# Side-chain substitutions in a nanobody against a clostridial hydroxyacylglutathione hydrolase

The site on this hydroxyacylglutathione hydrolase from Clostridia posed a problem of mixed chemistry. Built mostly from loops, it placed methionine, isoleucine, proline and aromatic side chains alongside exposed backbone and an arginine. A binder had to cover nonpolar surface while accommodating polar groups. All structures and outcomes below were predicted by computation, and none was checked by experiment.

Target sequence: MNVETFAVGIMPTNCYVLTDDSGLGLIVDPAAPSQKLSERIDDFAEGQIKYILLTHGHFDHIGYADELRKKTGAKIVIYKGEEKFLHNSGLNLSSFMGGLKTEPFNADIIVSDGEEIPFGENKIKVLYTPGHTSGSCCYMIDDILFTGDTLMTGSMGRTDFPTGNYNDILQSLKRLKNLDGNYRVYCGHGPATMLEHERKTNPCM

Starting nanobody: QVQLQESGGGLVQPGGSLRLSCAASGTLASIDFAGWYRQAPGKERELVASINIFGTTYYAESVEGRFTISRDNVKNTLYLQMNSLKPEDTAMYYCRDLFSTSWGQGTQVTVSS

Numbering is sequential along each chain and follows no antibody scheme. Target residues are labelled as such; all others belong to the binder. Initially, CDR1 met target M11 and R158, CDR2 lay along target G9–P12 and H189–P191, and F99 of CDR3 sat among hydrophobic side chains. Each mutant was made from, and compared with, the best design so far, called the parent.

## 1. F33M and T57W

F33 in CDR1 rested against target M11, while T57 in CDR2 grazed target P12. The mutant scored far below the parent and had no reliable pose. Losing a rigid ring or adding a bulky indole could have been responsible.

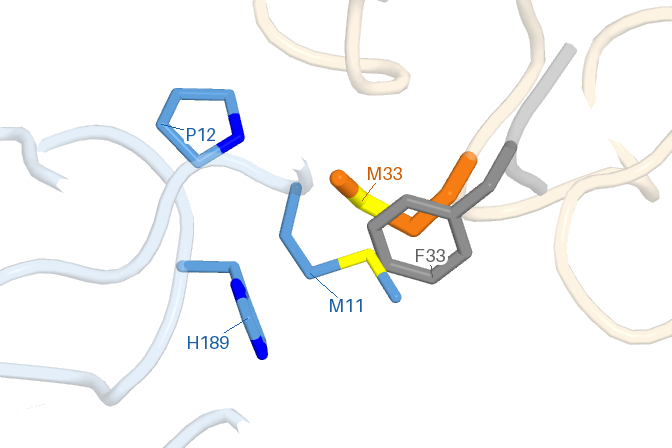
F33M near target M11, P12 and H189, with the old side chain gray, the new one orange and target residues blue, as in all close-ups. The close-ups each come from a single predicted structure, whose polar contacts are dashed; some don't hold up in repeat predictions, and the text doesn't count them.

## 2. N52Y and T56I

In CDR2, N52 lightly contacted target M11 and P12, and T56 lay against the same proline. Predicted binding was greatly reduced. No dependable placement emerged, possibly because tyrosine needed more room than position 52 offered.

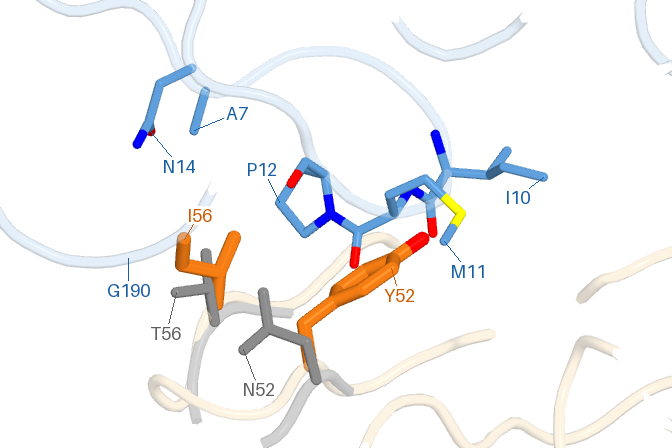
N52Y and T56I, overlaid on the parent's pose, near target I10, M11, P12 and G190.

## 3. T56Y and Y58W

T56 contacted target P12, and nearby Y58 covered target G9 and I10. With both enlarged, the modelled interaction became stronger, and this mutant became the parent. Y56 kept target P12 and also reached target G190 and P191, while W58 retained its predecessor's partners. Flat rings suit prolines and the backbone exposed at glycines, which may explain the gain, although neither substitution was tested alone.

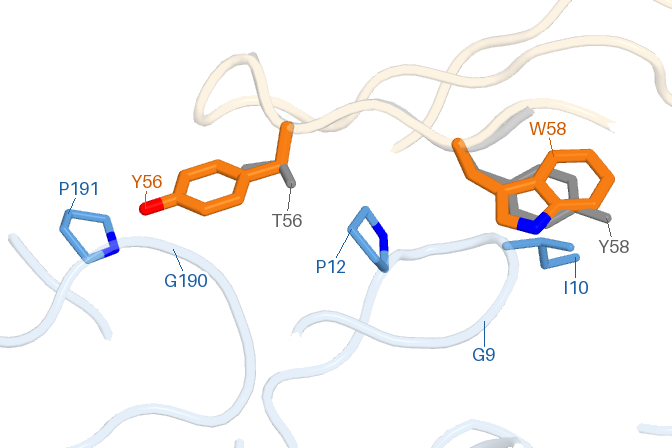
T56Y and Y58W with target G9, I10, P12, G190 and P191.

## 4. W58L and L98D

W58 lay over target G9 and I10; L98 in CDR3 skimmed target I10, M11 and M97. This was a much poorer predicted binder, without a trustworthy pose. Leucine offered less surface than tryptophan, and aspartate may have been costly to bury among nonpolar residues.

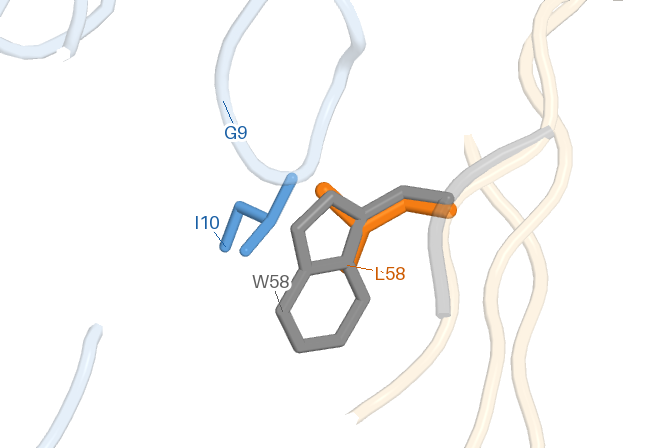
W58L, overlaid on the parent's pose, beside target G9 and I10.

## 5. D32K and S50T

D32 in CDR1 formed a salt bridge with target R158, and S50 in CDR2 hydrogen-bonded to the target I10 backbone. Predicted binding was weaker. K32 found no stable partner, as might be expected of a positive charge near arginine, and T50 only brushed target I10. The binder shifted, and new hydrogen bonds from framework Y37 and L47 to the backbone of target F96 and G98, respectively, apparently did not compensate.

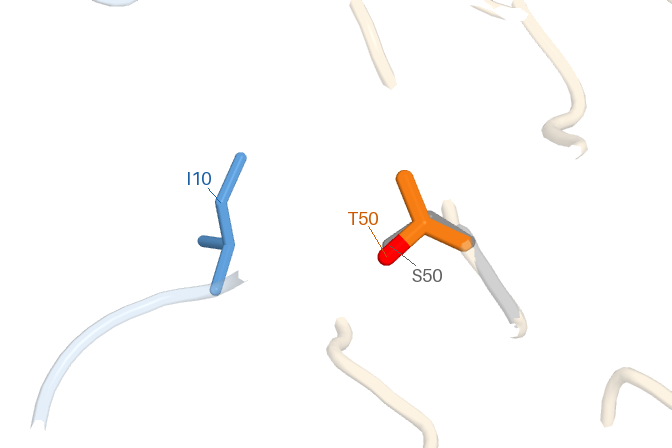
S50T beside target I10, with the parent overlaid on the mutant's pose.

## 6. N52Y and W58S

In the current parent, N52 hydrogen-bonded to the target M11 backbone and W58 covered target G9 and I10. The pair scored far below the parent. Its placement was uncertain; serine probably left the nonpolar patch uncovered, and tyrosine may have crowded the target loop.

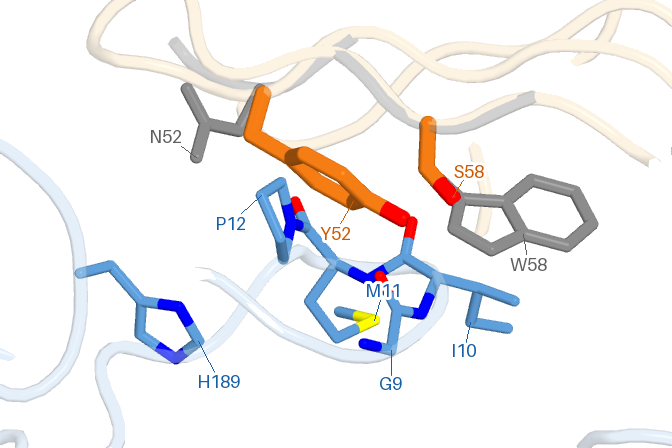
N52Y and W58S, overlaid on the parent's pose, near target G9–P12 and H189.

## 7. F33K and N52W

F33 now contacted both target M11 and H189, while N52 bonded to the backbone of that methionine. The modelled interaction became much weaker, with no credible pose. A charge replacing a packed ring and an indole replacing a small amide were both plausible causes.

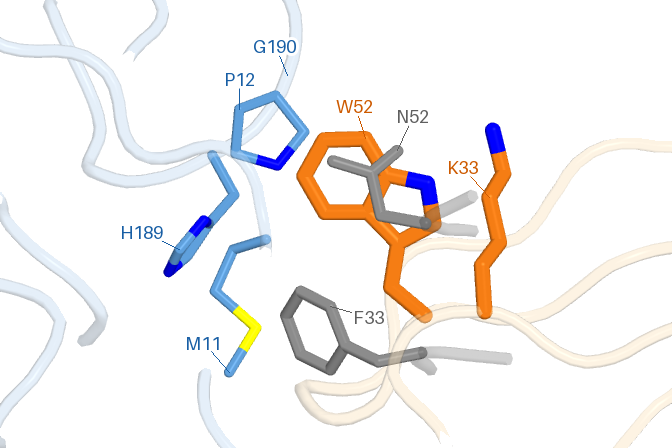
F33K and N52W near target M11, P12, H189 and G190.

## 8. F33L and L98M

F33 lay against target M11 and H189, and L98 made glancing contact with target I10, M11 and M97. Predicted binding fell sharply. In a shifted pose, L33 met target I10 instead and M98 settled against target M97, while the S50 hydrogen bond and the contact of L47 with target I10 disappeared. Hydrophobic character alone seemed insufficient to hold the original arrangement.

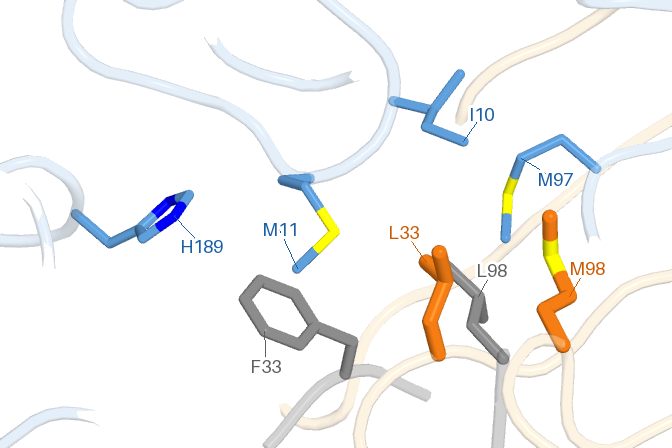
F33L and L98M with target I10, M11, M97 and H189.

## 9. F33L and S50A

These substitutions removed the ring contacting target M11 and H189 and the hydroxyl bonded to the target I10 backbone. The result was a far poorer predicted binder that could not be placed reliably. Alanine cannot make the serine's hydrogen bond, so two holds on one target loop were probably loosened together.

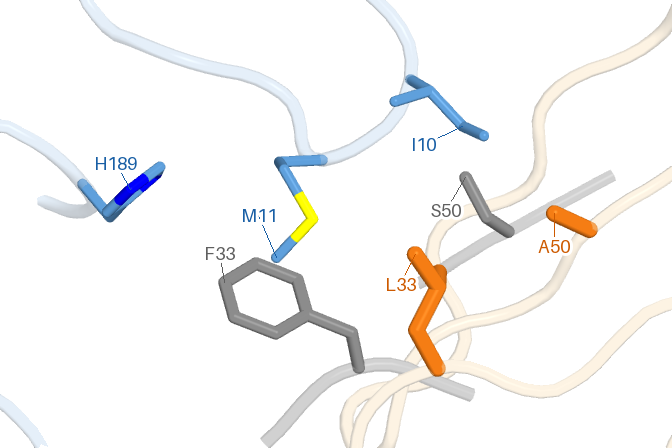
F33L and S50A near target I10, M11 and H189.

## 10. A34L and F54Y

A34 in CDR1 had no persistent target contact, whereas F54 in CDR2 lay against target M152, H189, G190 and P191. Predicted binding improved, and both substitutions passed into the new parent. Y54 retained target H189–P191, exchanged target M152 for T153, and hydrogen-bonded to the latter's backbone; N52 lost its bond to target M11. The added hydroxyl offered a plausible explanation, but L34, though still without steady contact, could have acted indirectly.

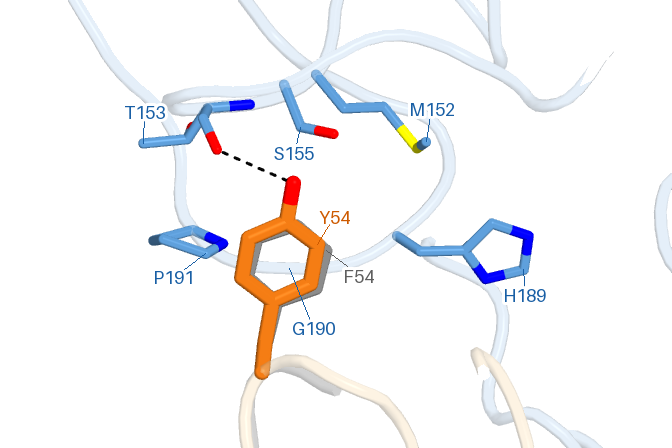
F54Y with target M152, T153, S155 and H189–P191.

## 11. D32Q and F33M

D32 paired with target R158, and adjacent F33 contacted target M11 and H189. The mutant scored well below the parent, by a large margin. Neutral Q32 had no lasting partner, and M33 kept only target M11. The binder moved, gaining hydrogen bonds elsewhere but losing those of S50 and Y54, which suggested that this CDR1 pair helped position CDR2.

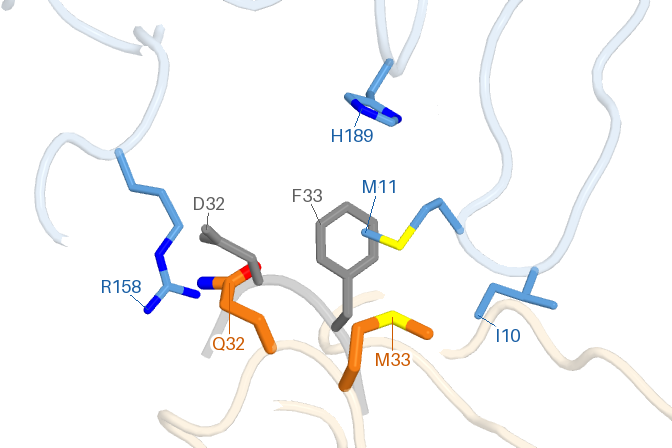
D32Q and F33M with target I10, M11, R158 and H189.

## 12. F33L and L98P

F33 packed against target M11 and H189, while L98 sat at the edge of target I10, M11 and M97. Predicted binding was much weaker, and the pose was unresolved. Besides the loss of the ring, proline may have distorted CDR3 immediately before F99.

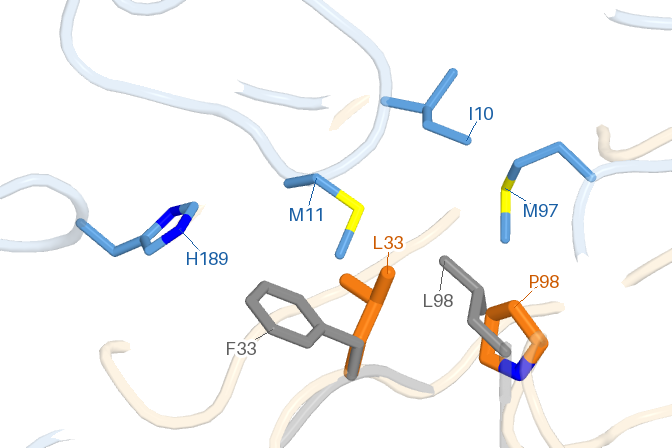
F33L and L98P, overlaid on the parent's pose, near target I10, M11, M97 and H189.

## 13. F33H and T57D

F33 touched target M11 and H189; T57 only skirted target P12. Predicted binding was reduced. H33 kept target M11 but not H189, D57 remained peripheral, and the D32 salt bridge was lost. The decline was milder than with other replacements of F33, perhaps because histidine preserved a flat ring, though the accompanying substitutions differed.

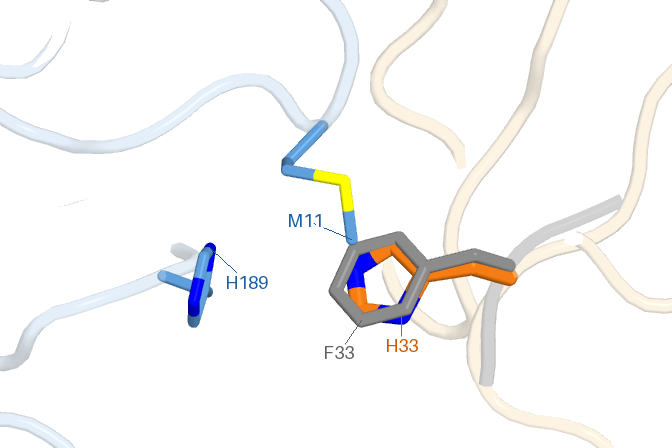
F33H beside target M11 and H189.

## 14. L98Y and S100P

Flanking F99, L98 lightly touched target I10, M11 and M97, and S100 grazed target F96. The modelled interaction weakened greatly, leaving no convincing pose. These slight contacts did not explain so large a loss; added bulk or a constrained backbone may have displaced F99.

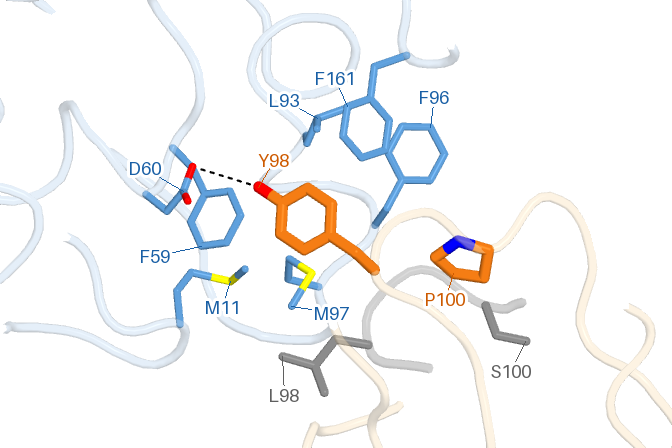
L98Y and S100P near target M11, F59, L93, F96, M97 and F161.

## 15. D32N and S50A

D32 supplied the charge opposite target R158, and S50 the hydroxyl directed at the target I10 backbone. This mutant scored far below the parent and lacked a dependable pose. Both substitutions roughly preserved size, so the missing charge, the missing hydroxyl or both were likely responsible.

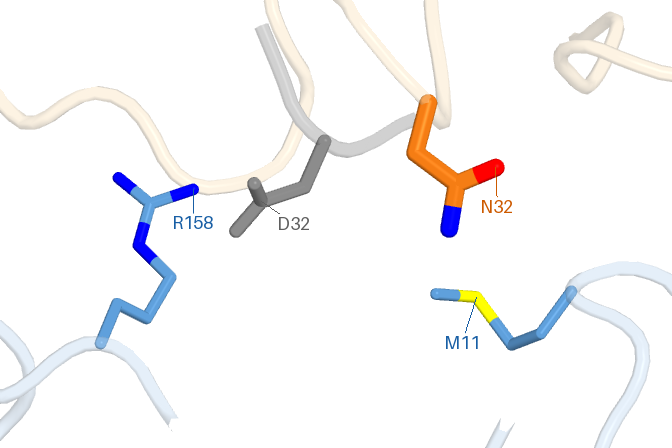
D32N near target M11 and R158.

## 16. D32Y and Y54D

D32 bridged to target R158, while Y54 covered target T153 and H189–P191 and bonded to the target T153 backbone. Predicted binding was drastically reduced. Y32 merely brushed target M11, D54 held no steady contact, and the pose shifted, breaking the S50 hydrogen bond. Exchanging the positions of acid and ring apparently deprived each of a suitable partner.

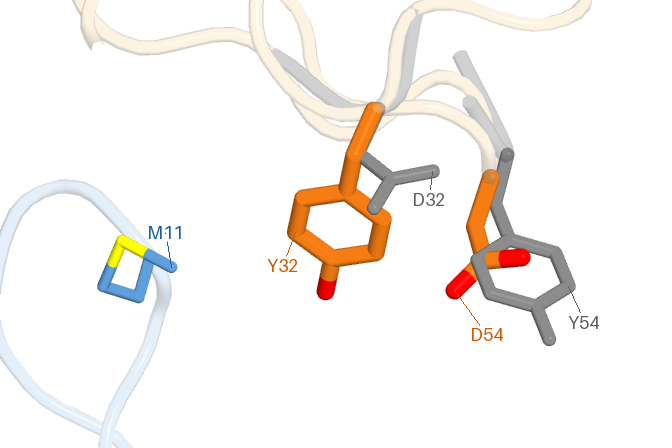
D32Y and Y54D with target M11, the parent overlaid on the mutant's pose.

## 17. N52E and W58I

N52 now only grazed target M11, P12 and H189, and W58 still covered target G9 and I10. The mutant was a much poorer predicted binder, with no reliable placement. Glutamate added length and charge without an obvious partner, and branched isoleucine probably could not replace a flat ring.

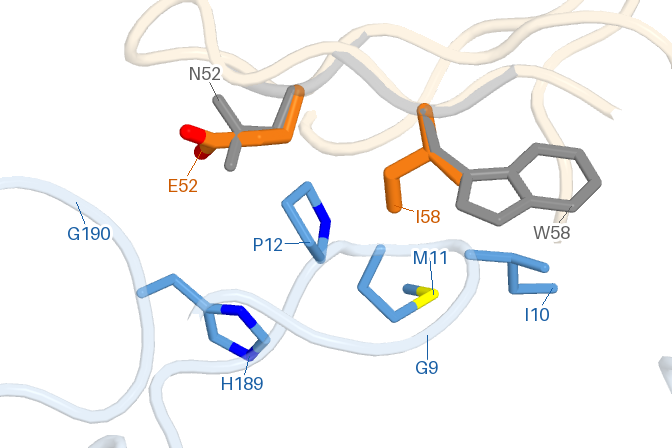
N52E and W58I, overlaid on the parent's pose, near target G9–P12, H189 and G190.

## 18. D32Y and W58Y

D32 paired with target R158, and W58, lying on target G9 and I10, reverted to its starting identity. Predicted binding was far weaker, and no pose could be trusted. Because tyrosine had served at position 58 in the starting design, loss of the aspartate was the likelier cause.

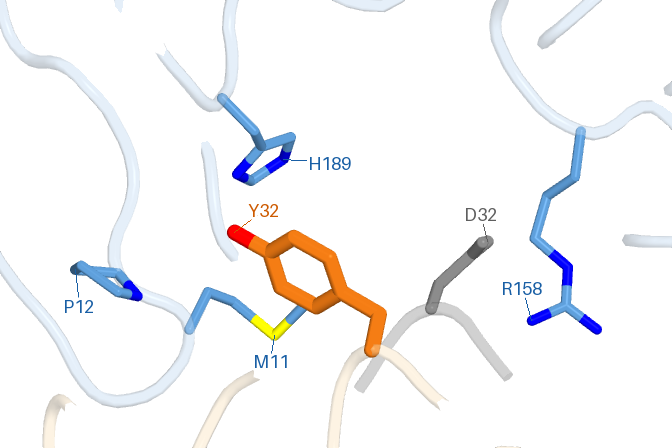
D32Y near target M11, P12, R158 and H189.

## The final design and the site's preferences

The best design was mutant 10, carrying A34L, F54Y, T56Y and Y58W. It scored far above the starting nanobody, although its modelled interface was only moderately confident.

Final nanobody: QVQLQESGGGLVQPGGSLRLSCAASGTLASIDFLGWYRQAPGKERELVASINIYGYTWYAESVEGRFTISRDNVKNTLYLQMNSLKPEDTAMYYCRDLFSTSWGQGTQVTVSS

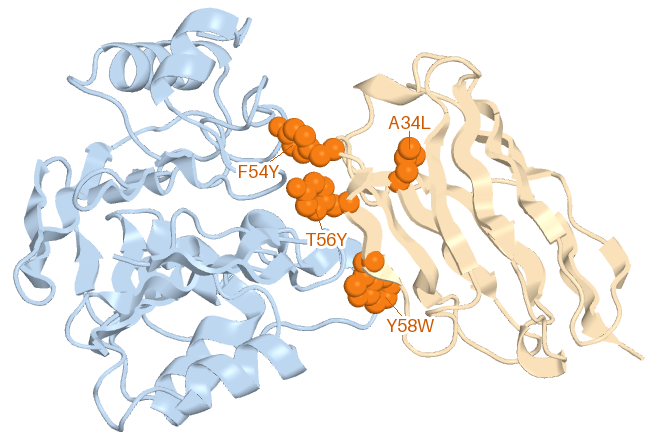
The final complex, with the target pale blue, the binder pale orange and side chains differing from the start shown as orange spheres.

Because substitutions came in pairs, individual preferences remained inferences. The predictions favored broad aromatic side chains in CDR2: Y54 on target H189–P191 with a hydrogen bond to the target T153 backbone, Y56 across target P12, G190 and P191, and W58 over target G9 and I10. They also favored phenylalanine at position 33 against target M11 and H189, aspartate at 32 opposite target R158, and serine at 50 bonded to the target I10 backbone. Two hydrophobic contacts were never varied: framework L47 on target I10, and F99 among target M11, F59, L93, F96, M97 and F161.

The predictions disfavored mutants that removed the charge at 32, altered S50, or put non-aromatic residues at 33, 54 or 58. They likewise argued against larger residues at 52 and changes beside F99, even though those positions made little contact in the final design.